# Designing an antibody against a Bacteroidota KTSC domain

A single histidine, the only one in the target sequence, sits on a strand near the end of a KTSC domain-containing protein from Bacteroidota. Around it lies a mixed surface of hydrophobic and charged side chains, the site approached here by an antibody Fv.

Target sequence: MPSTVINKYYYKPELRILTIVYNSGSVYDYLDVPQEVFDEFRAAYSKGIFLNREIKPRFAYHKRS

Starting design: VH: QVQLVQSGAEVKKPGSSVKVSCKASGGSISSFYVSWVRQAPGQGLEWMGWILPSSGRTNYAQKFQGRVIITADESSNTAYMELNSLKSEDTAVYYCAKLELEIYDIKDLVILFYMDIWGQGTMVTVSS VL: DIVLTQTPLSLPVSLGDQASISCRSSQSLLYGSGNSYLHWYLQKPGQSPKLLIYKASNRESGVPDRFSGSGSGTDFTLKISRVEAEDLGVYFCSQHVFTKPGTFGAGTKLELK

Predicted complex (target, then binder):
């Protein structure tokens, strides 16, 4: 979906938080994402597909306002 | 709106354990952190710990480390707090609460909690 | 641990009075771009605590505008412009910044004279 194109991402290992910034300006924080899952996400050919398949179904999130 | 309903009052002997349940409705327990707080009769509030049910990650106050076990069961939408080796000083009302969070900054994250929804409380009396 | 010191511990009032409750933190609660992360809860007799004010000055949904929070850094105040019977109970200030433990003030009992 066009509004779900990832602009930037950040990972804070000590907190296990993966932050996704979309082109739309939306910001999501995925909670308690293990380092190995982030490593797979970073290496993924399509980060959008990986996010939808492997992260969104498994991890709670916080949407920034 | 999320609601939290706790198990009923318990009377326990010193040295035993208690396990208090906290069932969520109106939302999935997997979507938020659950905190546990206790209040001894006539006293203030004391934070015990929290769990993120989606991952099982916990954080315990130092005072309770080694005696408290916080768990969750996503299929029953319920969190639990177990306190072991009970003493008379553990007589208190035990509350669960939904932690609402705010996260600031992108690079230097600051994670901030407050408790927006509380269970009704569970009285645990420890007496011989 | 961050210590929160509330004053007074008991606050006798008449209905219609203005009430003021202080909370002092042992460490600054100012985080990020100027936000202070101090919260206020009210526990009415026989009830669980309920959130009143979050982040020093933001009223939770459904909280009457006679409640106001102020302060920054280490010094915080909760004010009630005109006390009503439903406002009686114990007020707690609180903070919780991960990775540190959450803490509460000792509470201030708002009670009729």

All structures and outcomes below are computed predictions, with no affinity measurements behind them. H: and L: mark the antibody's heavy and light chains, and unprefixed residues belong to the target. Numbering runs sequentially along each chain.

Initially, CDR-H3 stretches across Tyr10, Lys12, Leu15, Ile17, Asp29, His62 and Arg64. CDR-H1 meets Leu31, CDR-H2 reaches Leu15, Leu31 and Asp32, and CDR-L3 touches Leu15. Each design is built on and compared with the current lead, beginning with the starting design.

## H:Ser55Arg

What does H:Ser55Arg do in CDR-H2?

Result: The design badly underperforms in silico. The serine lies against Asp32 and hydrogen-bonds to it, whereas the arginine variant cannot be placed reliably. Although its charge complements aspartate, arginine may be too long for this close approach.

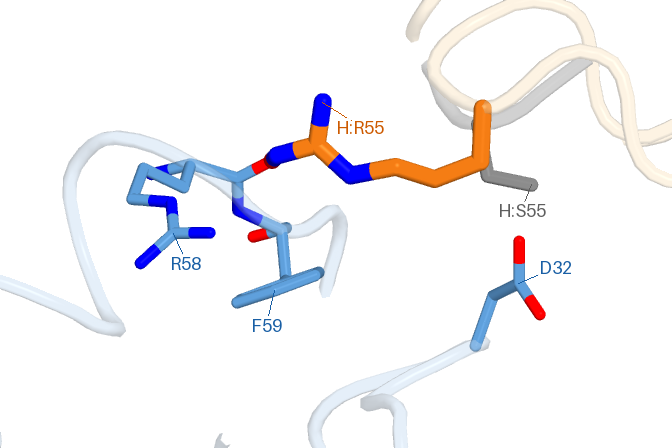
H:Ser55Arg near Asp32, Arg58 and Phe59, with the old side chain gray, the new one orange and target residues blue. The close-ups each come from a single predicted structure, whose polar contacts are dashed; a bond that most other predictions lack is treated as absent in the text.

## H:Ser54Glu/H:Asp105Gln

How does H:Ser54Glu in CDR-H2 fare with H:Asp105Gln in CDR-H3?

Result: The predicted effect is negative. H:Ser54 grazes Arg58 and Ala60, while H:Asp105 makes a backbone hydrogen bond with Arg64. Both side chains grow, and the binding arrangement becomes uncertain. Either mutation could be responsible.

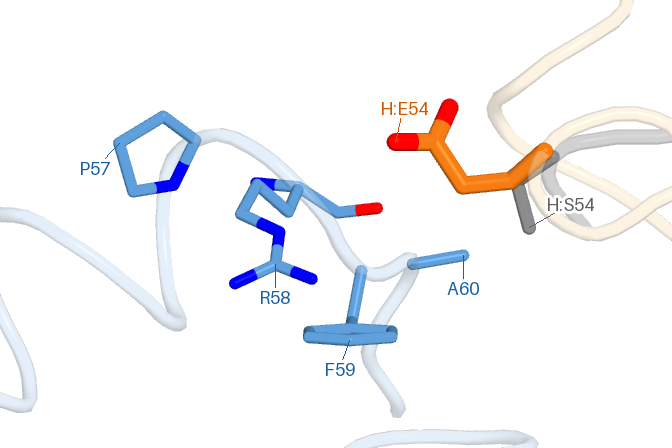
H:Ser54Glu beside Arg58, Phe59 and Ala60.

## H:Ile103Asp

What follows from H:Ile103Asp in CDR-H3?

Result: The design is far less likely to bind, by the model. Isoleucine rests against Asp29 and His62, and no dependable complex emerges without it. Aspartate probably removes useful nonpolar surface while bringing a negative charge up to Asp29.

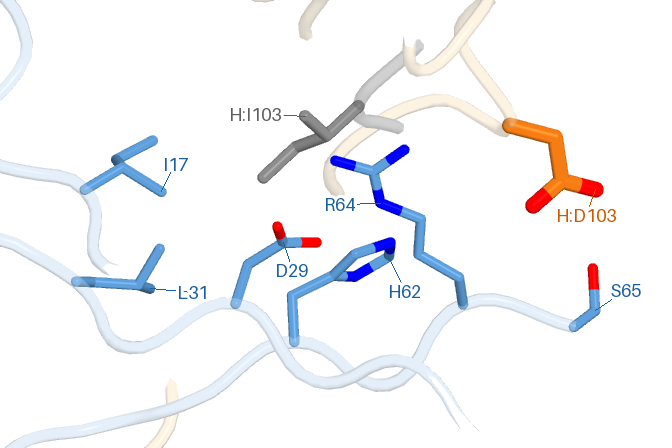
H:Ile103Asp, overlaid on the earlier pose, near Ile17, Asp29 and His62.

## H:Arg57Asn

How does CDR-H2 respond to H:Arg57Asn?

Result: The design is predicted to bind much worse. Arginine lies along Asp32, forms a salt bridge with it and hydrogen-bonds to the Leu15 backbone. The variant has no trustworthy placement, plausibly because asparagine lacks both the reach and the charge.

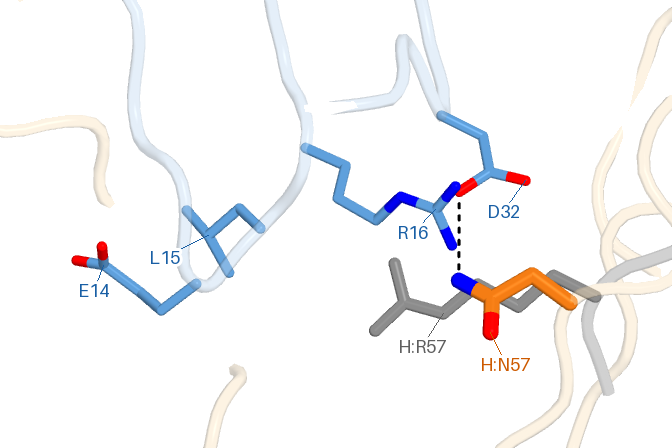
H:Arg57Asn near Leu15, Arg16 and Asp32.

## H:Leu52Tyr/H:Arg57Ser

What happens when CDR-H2 takes both H:Leu52Tyr and H:Arg57Ser?

Result: The predicted effect is strongly negative, and the pose is unresolved. Serine cannot reproduce the salt bridge to Asp32, and tyrosine may crowd the spot where leucine meets Leu31. Their separate costs are unknown.

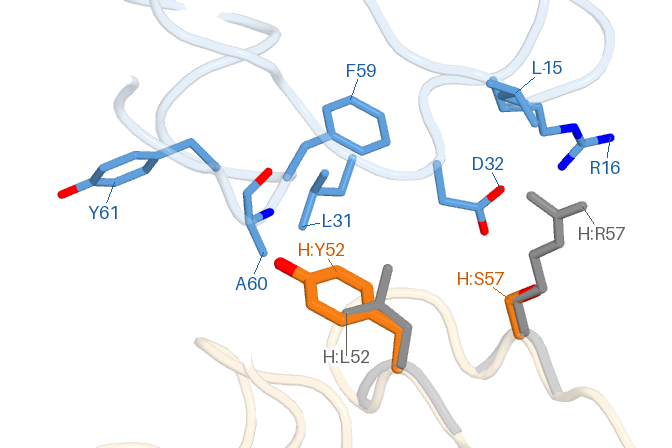
H:Leu52Tyr/H:Arg57Ser, overlaid on the earlier pose, near Leu15, Leu31 and Asp32.

## H:Tyr104Gln/L:Thr99Leu

How does H:Tyr104Gln in CDR-H3 combine with L:Thr99Leu in CDR-L3?

Result: The design outperforms the current lead by a wide margin in silico, and replaces it. H:Gln104 only brushes Arg64, as the tyrosine does. L:Leu99 keeps a light contact with Leu15 and also reaches Glu14. Leucine may suit its hydrophobic neighbour, but these faint contacts neither explain so large a gain nor assign it to one mutation.

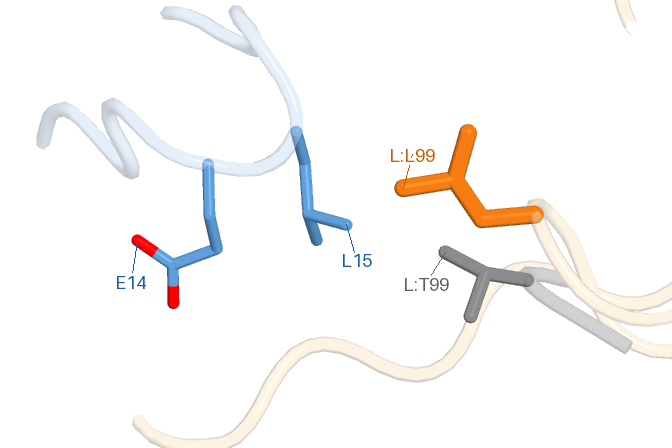
L:Thr99Leu beside Glu14 and Leu15.

## H:Ser30Leu/H:Leu101Asn

What comes of H:Ser30Leu in CDR-H1 with H:Leu101Asn in CDR-H3?

Result: Predicted binding is much worse, with no well-defined complex. In the current lead, H:Ser30 skims Ala60, and H:Leu101 lies against His62 and shares a backbone hydrogen bond with it. A polar asparagine may cover the histidine poorly, though the added bulk of H:Leu30 could also matter.

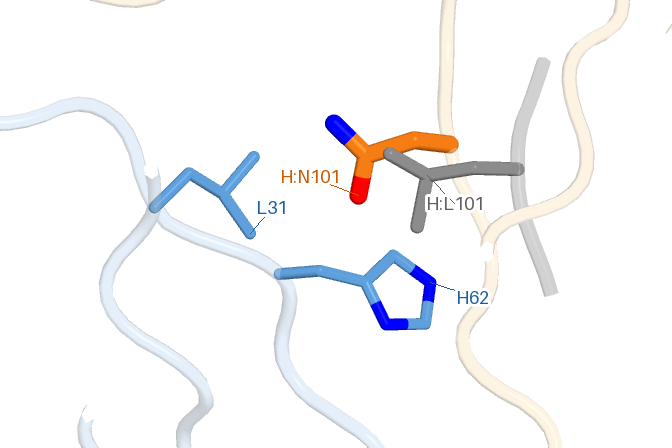
H:Leu101Asn near Leu31 and His62.

## H:Leu52Tyr/H:Asp108Glu

What is the effect of pairing H:Leu52Tyr with H:Asp108Glu in CDR-H3?

Result: The design falls far behind in silico. H:Leu52 contacts Leu31, while H:Asp108 is only loosely in touch with Lys12 in this lead. The variant's position is uncertain. Suspicion falls on the bulky tyrosine, since both designs carrying it fare badly, but neither isolates it.

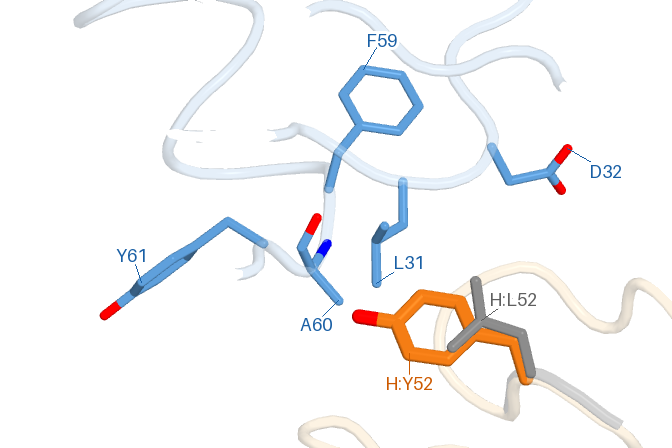
H:Leu52Tyr, overlaid on the earlier pose, near Leu31, Asp32 and Ala60.

## H:Leu101Ile/H:Asp105Ser

How does CDR-H3 respond to H:Leu101Ile/H:Asp105Ser?

Result: Predicted binding is about the same, so the lead stays. Isoleucine touches His62 and adds Leu31, though the backbone hydrogen bond to His62 is absent. Serine retains the backbone bond with Arg64, suggesting that this contact does not need an acidic side chain.

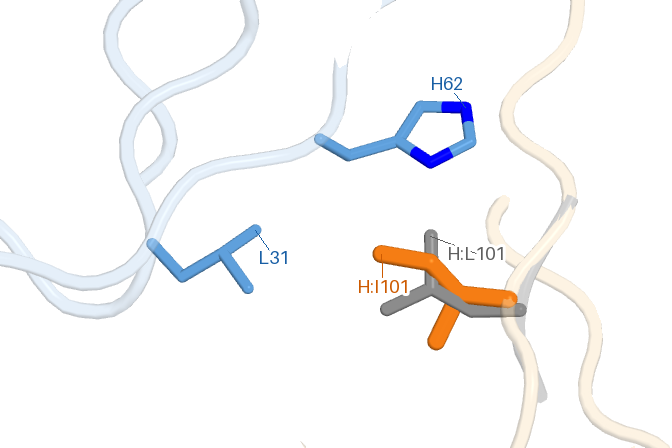
H:Leu101Ile beside Leu31 and His62.

## L:Phe98Tyr

What does L:Phe98Tyr change in CDR-L3?

Result: The design is less likely to bind, by the model. Both rings lie against Leu15, but H:Arg57 loses its hydrogen bond to that residue's backbone. The added hydroxyl may sit poorly in nonpolar surroundings, and the lost bond need not be the cause.

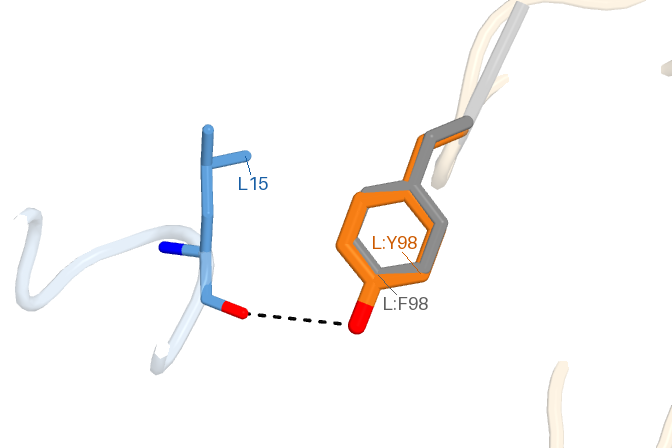
L:Phe98Tyr beside Leu15.

## H:Leu109Pro

How does H:Leu109Pro in CDR-H3 fare?

Result: The design is predicted to bind better and becomes the current lead. Leucine touches Lys12, Leu15 and Ile17, whereas proline keeps only Lys12. Elsewhere, H:Ile103 gains Ile17 and H:Asp108 regains the salt bridge to Lys12 present in the starting design.

Proline restricts the backbone, so it may hold the loop in a shape that serves its neighbours. The H:Arg57 bond to Leu15 disappears here too, so that bond seems dispensable.

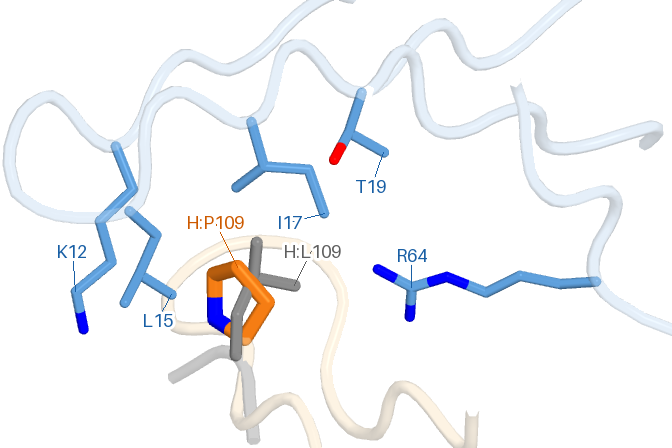
H:Leu109Pro near Lys12, Leu15 and Ile17.

## H:Ser55Ala

What follows from H:Ser55Ala in CDR-H2?

Result: The design underperforms in silico. Alanine still touches Asp32 but has no hydroxyl to hydrogen-bond with it. Together with the arginine result, this suggests that the position needs a small hydrogen-bond donor.

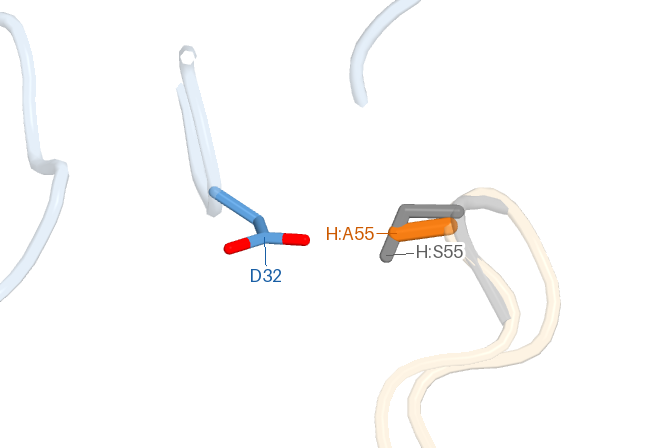
H:Ser55Ala beside Asp32.

## H:Gln104Tyr/H:Ile111Leu

What happens when CDR-H3 takes H:Gln104Tyr/H:Ile111Leu?

Result: The predicted effect is roughly neutral, and neither mutation is kept. The restored tyrosine grazes Arg64, like glutamine. H:Leu111 holds Ile17 but gives up Leu15, H:Ile103 loses Ile17, and H:Leu101 recovers its backbone bond with His62. The outcome hints that L:Thr99Leu matters more in the earlier paired gain, although compensating effects could mask a role for glutamine.

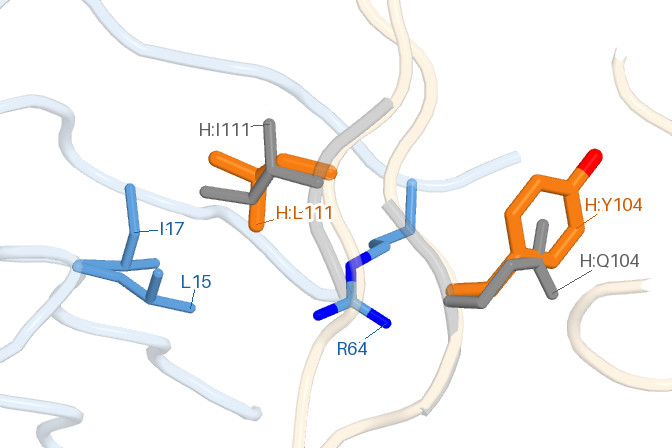
H:Gln104Tyr/H:Ile111Leu near Leu15, Ile17 and Arg64.

## H:Lys107Glu

What does the charge reversal H:Lys107Glu do in CDR-H3?

Result: The design is about as likely to bind, by the model, and the lead is unchanged. Both residues rest against Tyr10. That contact probably relies on the backbone or the side chain's carbon stem, with little regard for charge.

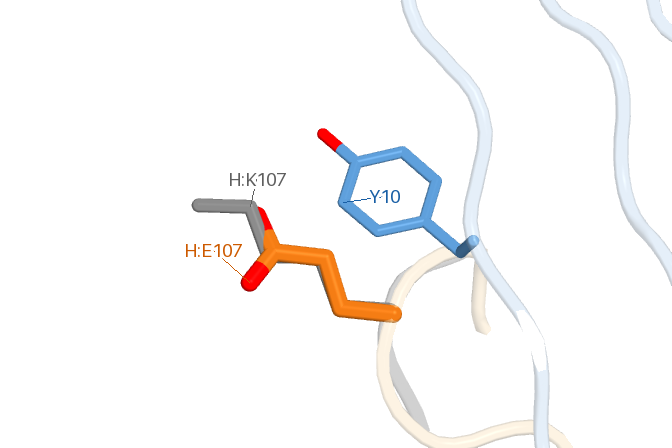
H:Lys107Glu beside Tyr10.

## H:Tyr33Ser/H:Arg57Pro

How does H:Tyr33Ser in CDR-H1 fare with H:Arg57Pro in CDR-H2?

Result: The predicted effect is heavily negative. H:Ser33 loses the tyrosine's faint contact with Leu31. H:Pro57 still touches Asp32 and removes a positive charge close to Arg16, but the salt bridge is gone, and H:Ser55 also lets go of Asp32.

H:Ile103 loses Ile17, while H:Pro109 gains Ile17 and a backbone bond with Lys12, and L:Leu99 settles against Leu15. The loosened grip on Asp32 plausibly outweighs these gains, though H:Tyr33Ser may contribute.

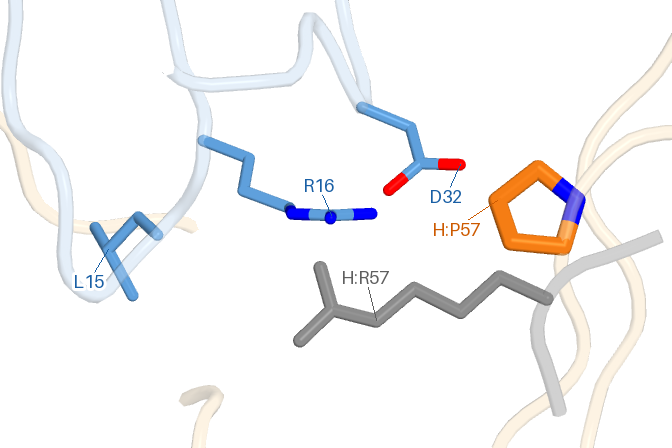
H:Arg57Pro near Leu15, Arg16 and Asp32.

## H:Arg57Asn/H:Ile103Asp

What does the current lead make of H:Arg57Asn/H:Ile103Asp?

Result: The design is predicted to bind far worse and cannot be positioned with confidence. It gives up the arginine that pairs with Asp32 and the isoleucine that now spans Ile17, Asp29, His62 and Arg64. Each mutation alone carries a large predicted penalty in the starting design, so both probably contribute.

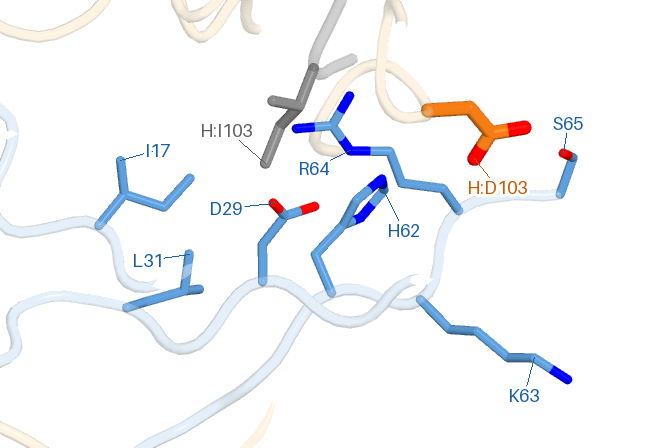
H:Arg57Asn/H:Ile103Asp is represented by H:Ile103Asp, overlaid on the earlier pose, near Ile17, Asp29, His62 and Arg64.

## L:Tyr37Ser

What is the effect of L:Tyr37Ser in CDR-L1?

Result: The predicted effect is positive, and this design becomes the current lead. Neither residue touches the target consistently, so the contacts offer no explanation. Removing the ring might give nearby antibody loops room to settle, but that is conjecture.

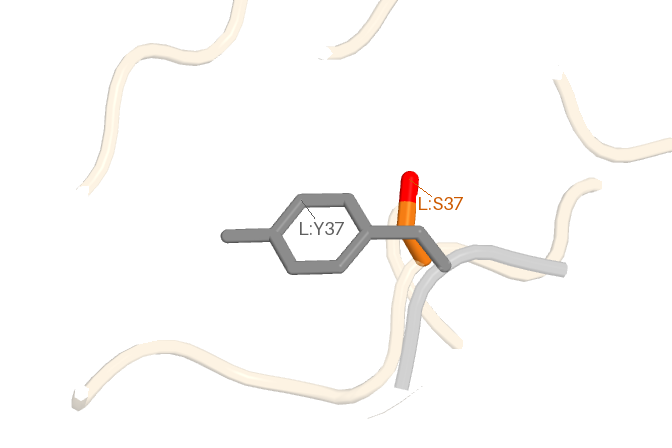
L:Tyr37Ser, with no target residue close enough to be drawn.

## H:Leu52Ile

How does CDR-H2 respond to H:Leu52Ile?

Result: The design is much less likely to bind, by the model. Leucine lightly touches Leu31, Asp32 and Ala60, whereas isoleucine presses on Asp32. H:Ser55 and H:Arg57 lose their close packing with Asp32, and H:Leu101 its packing with His62, although H:Pro109 gains Ile17. Isoleucine branches nearer the backbone, which may displace its neighbours. As the tyrosine designs also suggest, shape seems to matter here.

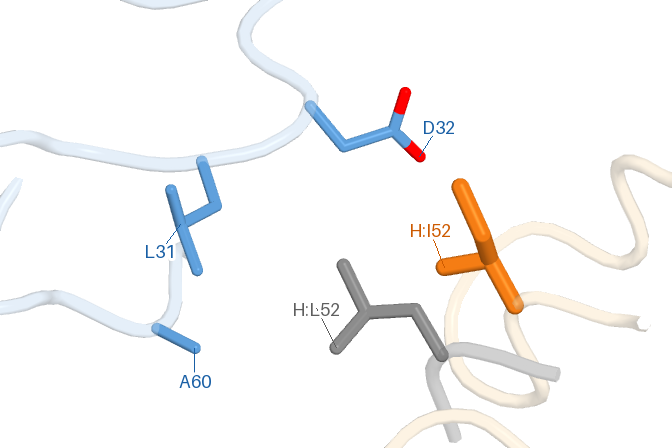
H:Leu52Ile near Leu31, Asp32 and Ala60.

## The final design

The best design overall carries H:Tyr104Gln/H:Leu109Pro/L:Tyr37Ser/L:Thr99Leu. It is predicted to bind far better than the starting design, and its interface is modelled with confidence.

Final design: VH: QVQLVQSGAEVKKPGSSVKVSCKASGGSISSFYVSWVRQAPGQGLEWMGWILPSSGRTNYAQKFQGRVIITADESSNTAYMELNSLKSEDTAVYYCAKLELEIQDIKDPVILFYMDIWGQGTMVTVSS VL: DIVLTQTPLSLPVSLGDQASISCRSSQSLLYGSGNSSLHWYLQKPGQSPKLLIYKASNRESGVPDRFSGSGSGTDFTLKISRVEAEDLGVYFCSQHVFLKPGTFGAGTKLELK

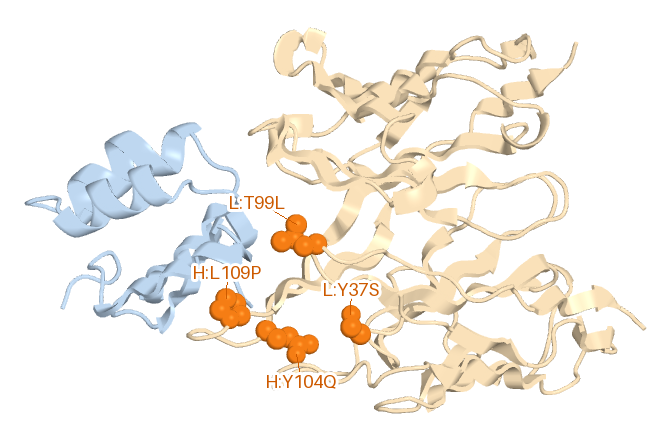
The final complex, with the target pale blue, the binder pale orange and side chains that differ from the start as orange spheres.

## What this target wants from a binder

At Asp32, the predictions favor a small hydrogen-bond donor, H:Ser55, alongside a long positive side chain, H:Arg57, even with Arg16 nearby. They also favor keeping H:Leu52 beside this pair.

Across the strands, they favor aliphatic side chains: H:Leu101 at Leu31 and His62, and H:Ile103 between Ile17, Asp29, His62 and Arg64. H:Ile111 covers Leu15 and Ile17, and Leu15 also takes the nonpolar ring of L:Phe98. Exchanging leucine and isoleucine at H:101 or H:111 appears tolerable, though only in paired mutations.

Near Lys12, the preferred loop has H:Pro109 next to H:Asp108, which supplies a salt bridge. H:Ile106 and H:Lys107 meet Tyr10, and H:Asp105 makes a backbone bond with Arg64. Charge seems to matter little at H:107, and possibly at H:105. The predictions also favor L:Ser37 and the H:Gln104/L:Leu99 pair, for reasons the contacts leave open.

The changes to avoid, by these predictions, are removing H:Arg57, putting an acid at H:103, enlarging H:Ser55 or stripping its hydroxyl, reshaping H:Leu52, and adding a hydroxyl to L:Phe98.